The target is an inosine/xanthosine triphosphatase from Calditrichota, possibly a single domain of the protein. Its site combines one face of a helix with neighboring strands and loops.

Target sequence: MPVKVGIATLNPVKIKAVKNAFSSVGEIFPATFPAPVIYDSLQVDSGVAAMPLTLAEMLQGARQRVFNYLSRLEADWVVGLEGGVFILNSPEQPRPVMLQNWVYVFNGQQGSYGSSAAMPLPRSFEKELYENGKELAEVIDRFSGKKDVRSNEGAFGVLSEGLYNRESAFTQAVINALLPLCNSKYKE

The starting design is a 66-residue minibinder: MTKAEKAAAKLKELLRQAKAGFNEDMVIGQFAKVMARNAFEDLTPEGQALARQLKELFKDSISLPF

Every structure and outcome here is a computed view of the interface, and none is a laboratory measurement.

The target's helix presents R63, Q64, F67, N68, L70, S71 and R72, the strands supply Y104 and F106, and the loops add L73, E74, G108 and Q109. The binder meets them with its second helix and its C-terminal loop. Each mutant is built on the running best, initially the starting design, and compared with it. Substitutions always refer to the binder.

The first mutant combines N23T, S63Q and L64F, all in loops. N23 grazes target Q109, the backbone of S63 hydrogen-bonds to target Q64, and L64 brushes target F67 and S71. The combination is computed to be neutral and is not kept. T23 and Q63 add hydrogen bonds to the backbones of target Q109 and G47, and binder F66 settles against target S71, while F64 finds no lasting partner. Extra contacts need not improve a design.

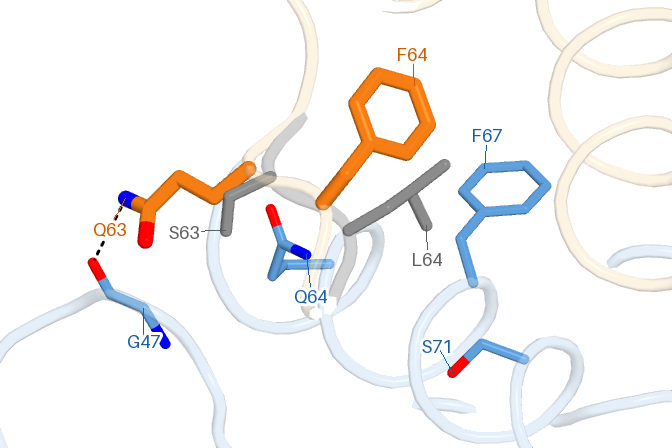
S63Q and L64F, with old side chains in gray, new ones in orange, and target G47, Q64, F67 and S71 in blue. Throughout, dashed lines are the polar contacts of just the one model drawn; some don't hold up in repeat predictions, and the text doesn't count them.

Next come A9E and K19G in the first helix and V27T in the second. None of the original residues has a stable contact with the target. The mutant is predicted to be severely damaging, with no reliable binding mode. Lost contacts cannot explain this. Glycine and threonine are poor helix formers, so the binder's own fold may suffer.

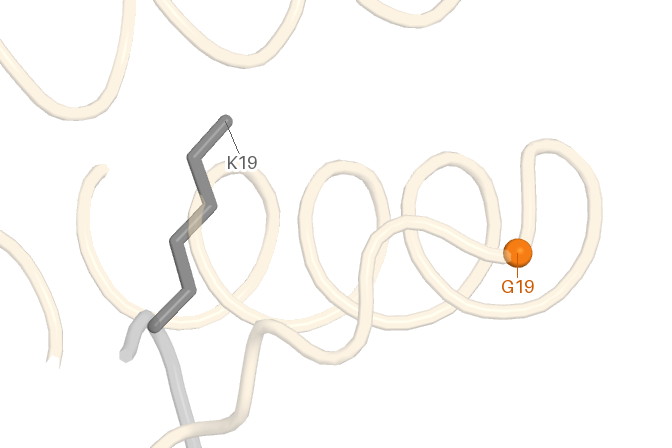
K19G overlaid on the running best's pose, with no target residue near enough to draw.

D25V alters a second-helix aspartate that forms a salt bridge with target R63, hydrogen-bonds to Y104, and lies against F67 and F106. This single change is computed to be highly unfavorable, and the binder can no longer be placed with confidence. Valine offers neither charge nor a hydrogen-bonding side chain, which suggests that the carboxylate anchors the interface.

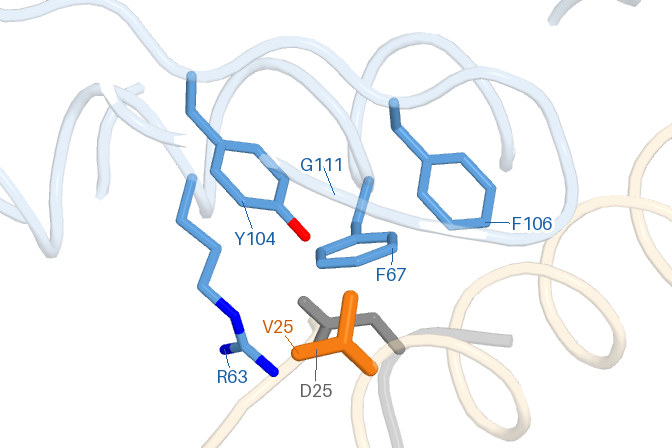
D25V among target R63, F67, Y104 and F106.

S63N changes the loop serine whose backbone bonds to target Q64. It is predicted to be tolerated, without gain, so serine stays. Asparagine keeps the bond, as one would expect of a main-chain contact.

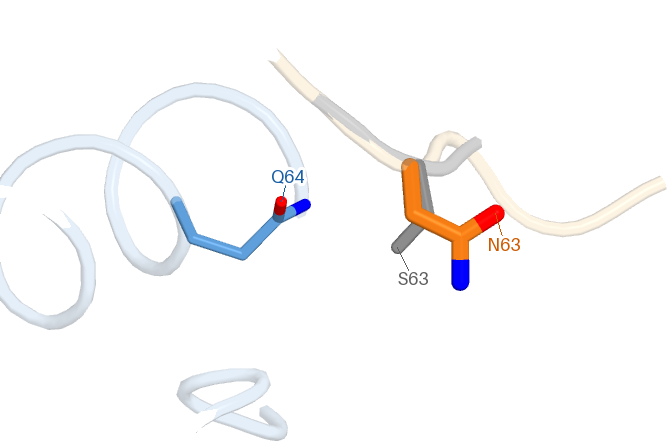
S63N beside target Q64.

D25M, A32V and R37K all fall in the second helix. D25 engages target R63, Y104 and the two phenylalanines, A32 rests on target L70 and S71, and R37 pairs with target E74. The computed effect is strongly unfavorable, and no dependable complex emerges. Removing the D25 carboxylate could suffice, given D25V, though the other substitutions may contribute.

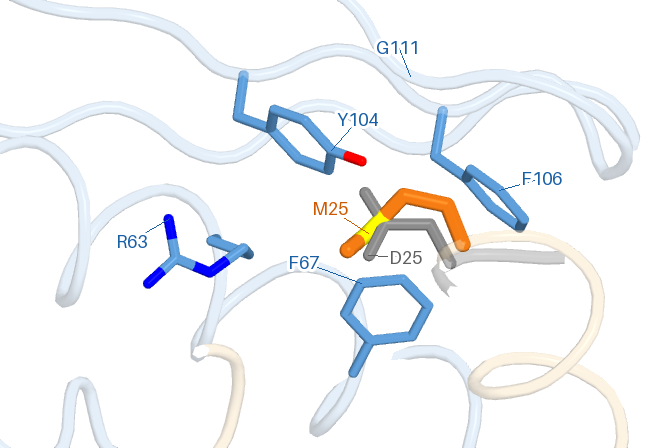
D25M with target R63, F67, Y104 and F106.

In the same helix, E24N replaces a salt-bridge partner of target R63, A32M replaces the alanine on target L70 and S71, and K33T replaces a lysine that just reaches L70. Together they are predicted to be very damaging, leaving the binder's position uncertain. Lost charge at 24 and crowding at 32 are both plausible causes.

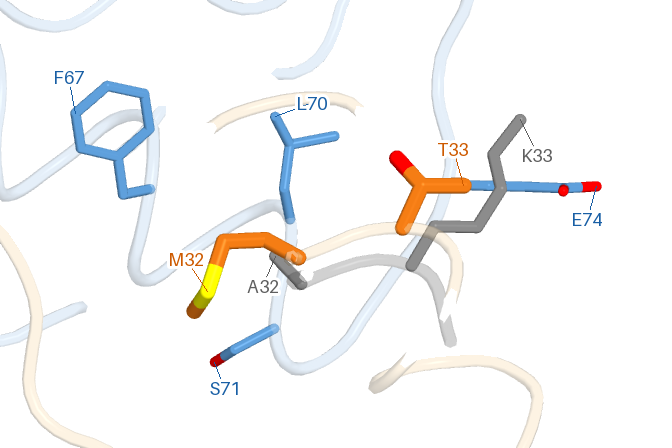
A32M and K33T facing target F67, L70, S71 and E74.

M26H changes a second-helix methionine that leans on target Q109. The result is computed to be unfavorable. Histidine retains that packing and adds a hydrogen bond to the backbone of target G108, so the contacts do not account for the decline. Perhaps a rigid ring fits less comfortably than a flexible chain.

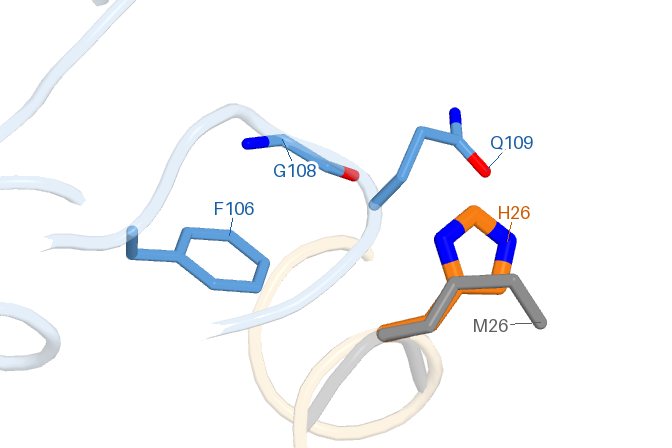
M26H near target F106, G108 and Q109.

Another mutant joins R37K to the loop substitutions S61F and P65D. R37 bridges to target E74, S61 hydrogen-bonds to target R63 through backbone and side chain, and P65 skims target N68 and S71. The set is predicted to be tolerated but no better, and is left behind. K37 preserves the salt bridge, F61 trades hydrogen bonds for packing on R63, and D65 makes no persistent contact. Binder S63 shifts its backbone bond from target Q64 to N68, one of several rearrangements that suggest an adaptable loop.

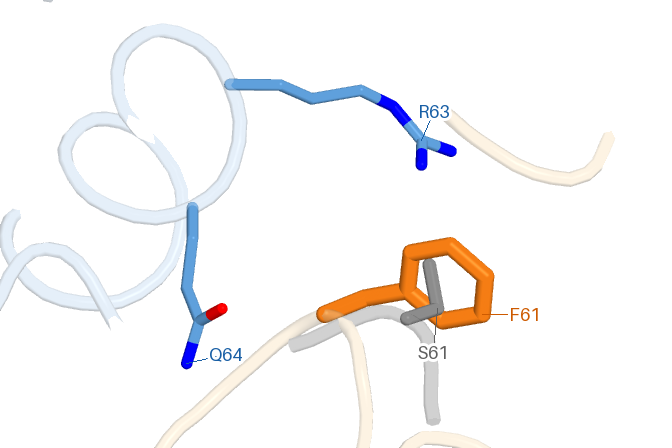
S61F by target R63 and Q64, with the earlier binder overlaid on the new pose.

D25E lengthens the aspartate that meets target R63 and Y104. It comes with S61L, at the serine bonded to R63, and L64K, at the leucine brushing target F67 and S71. This mutant is computed to be sharply unfavorable and yields no trustworthy pose. Glutamate keeps the charge, so exact reach may matter at 25, but the loop substitutions could also be responsible.

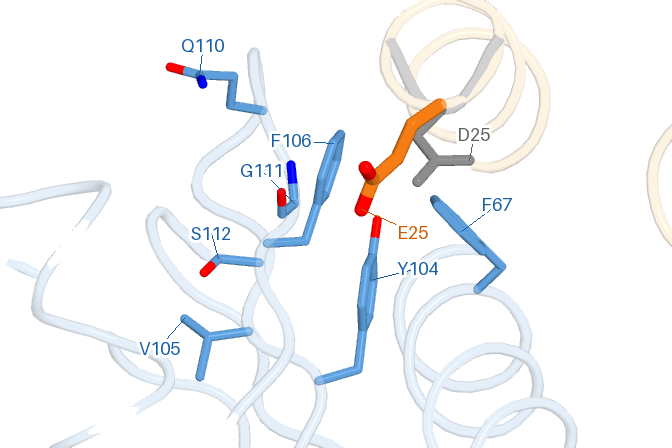
D25E overlaid on the running best's pose, near target F67, Y104, F106 and G111.

Now consider A36R, I62Y and L64T. A36, in the second helix, sits against target S71 and R72. In the loop, I62 contacts target Q64 and F67, while L64 lies at the margin. Prediction finds the trio severely damaging, with no convincing placement. Arginine may be repelled by target R72, or tyrosine may be too large at 62.

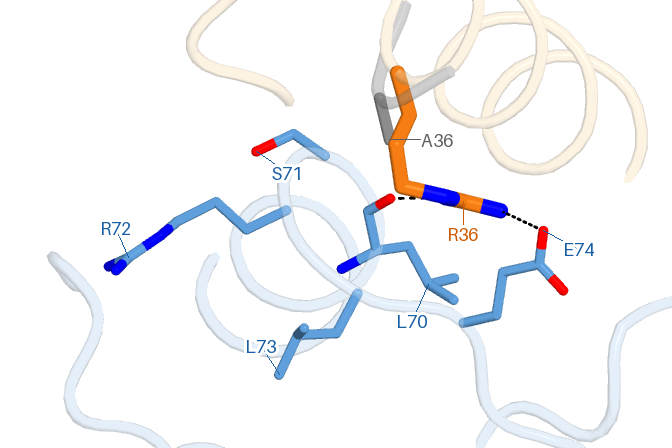
A36R opposite target L70, S71, R72, L73 and E74.

E24N, I28V and A32E affect the helix residues touching target R63, F67 and the L70–S71 patch, respectively. The outcome is computed to be highly unfavorable, and the binding mode is unresolved. The mutant removes a salt bridge, trims a hydrophobic side chain and puts a charge beside a leucine. Any of these could be costly.

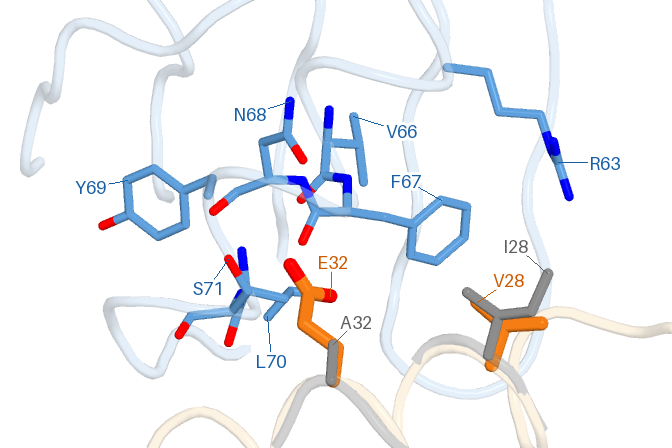
I28V and A32E overlaid on the running best's pose, along target R63, F67, L70 and S71.

S63Y returns to the serine bonded through its backbone to target Q64. Tyrosine is predicted to be damaging, although that bond survives. The contacts offer no explanation. Since asparagine is tolerated, as is glutamine in a combination, the bulky ring may hinder the loop.

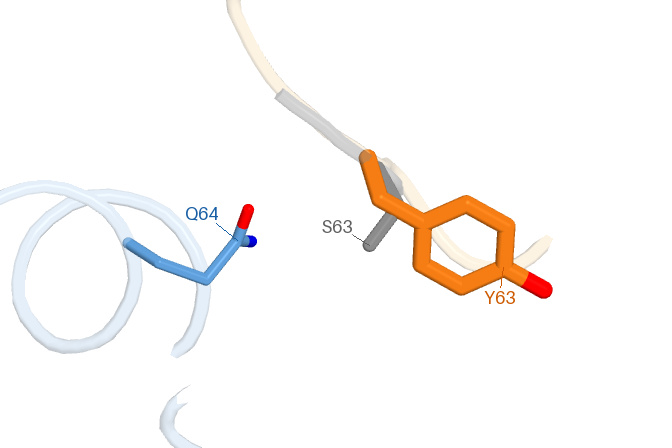
S63Y next to target Q64.

M26R revisits the methionine on target Q109. The computed effect is neutral, and methionine remains. Arginine packs on Q109 and also hydrogen-bonds to it. Taken with M26H, this suggests that the position suits a long, flexible side chain.

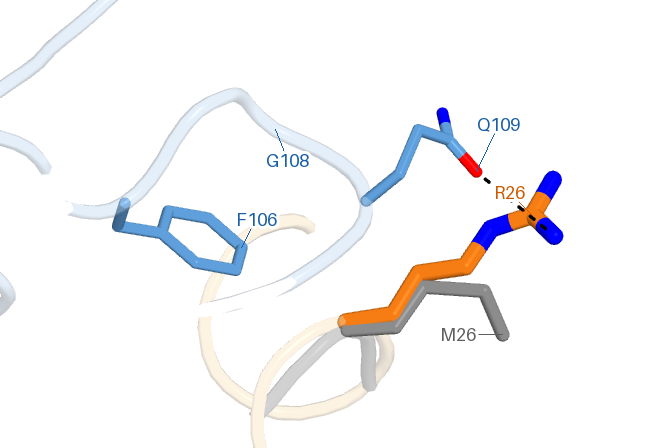
M26R near target F106, G108 and Q109.

Q30Y, A32V and A36L enlarge residues along the second helix. Q30 only grazes target G108, A32 lies on target L70 and S71, and A36 on S71 and R72. This mutant is predicted to be advantageous and becomes the running best. Y30 hydrogen-bonds to target Q109, V32 keeps alanine's partners, and L36 packs against target R72 and L73. Tyrosine's reach and leucine's nonpolar surface may both help, but their contributions cannot be separated.

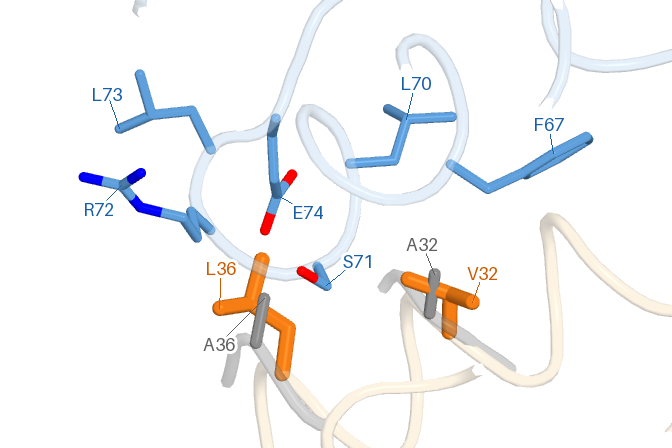
A32V and A36L against target F67, L70, S71, R72, L73 and E74.

V32A restores alanine where valine contacts target L70 and S71, retaining Y30 and L36. The reversion is computed to be favorable and is carried forward. A32 touches only L70, while binder L36 extends to target E74, I62 reaches target S71, and N23 bonds to the backbone of target Q109. Binder I62 and S63 lose their contacts with target Q64, and S61 loses its backbone bond to target R63. The smaller, helix-favoring residue probably lets the binder seat better, implying that the preceding gain comes from Q30Y, A36L or both.

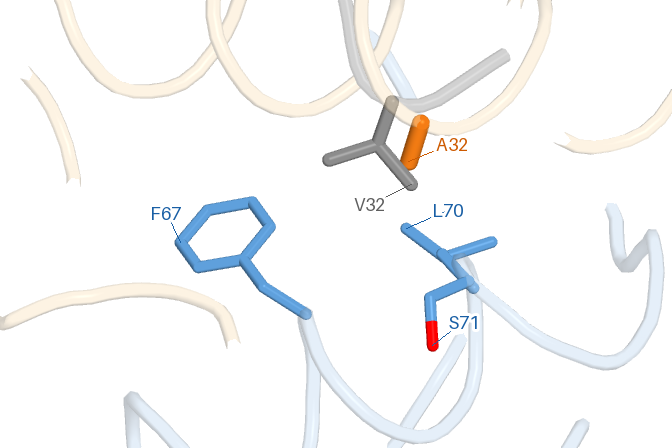
V32A facing target F67, L70 and S71.

The best design overall thus carries Q30Y and A36L. It is predicted to be far better than the start, with a confidently modelled interface.

Final sequence: MTKAEKAAAKLKELLRQAKAGFNEDMVIGYFAKVMLRNAFEDLTPEGQALARQLKELFKDSISLPF

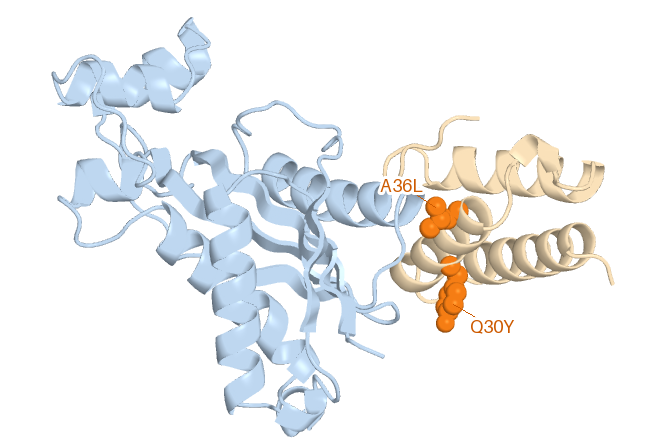
The final complex, with the target in pale blue, the binder in pale orange, and side chains that differ from the start as orange spheres.

For this target, the predictions favor an aspartate at binder position 25, engaging target R63 and Y104 beside F67 and F106. Every mutant replacing it fares badly, though only valine is tested alone. The best design also keeps acidic E24 at target R63, hydrophobic I28 and I62 on target F67, and basic R37 at target E74, where lysine appears acceptable. None of these is varied in isolation.

The predictions also favor a small alanine at 32 over target L70, together with the pairing of tyrosine at 30, bonding to target Q109, and leucine at 36, covering target R72 through E74. Position 26 appears to suit a long, flexible side chain, and 63 a polar one of modest size. The changes to avoid are histidine at 26, tyrosine at 63, added bulk at 32 and, more tentatively, substitutions that may weaken the binder's helices away from the interface.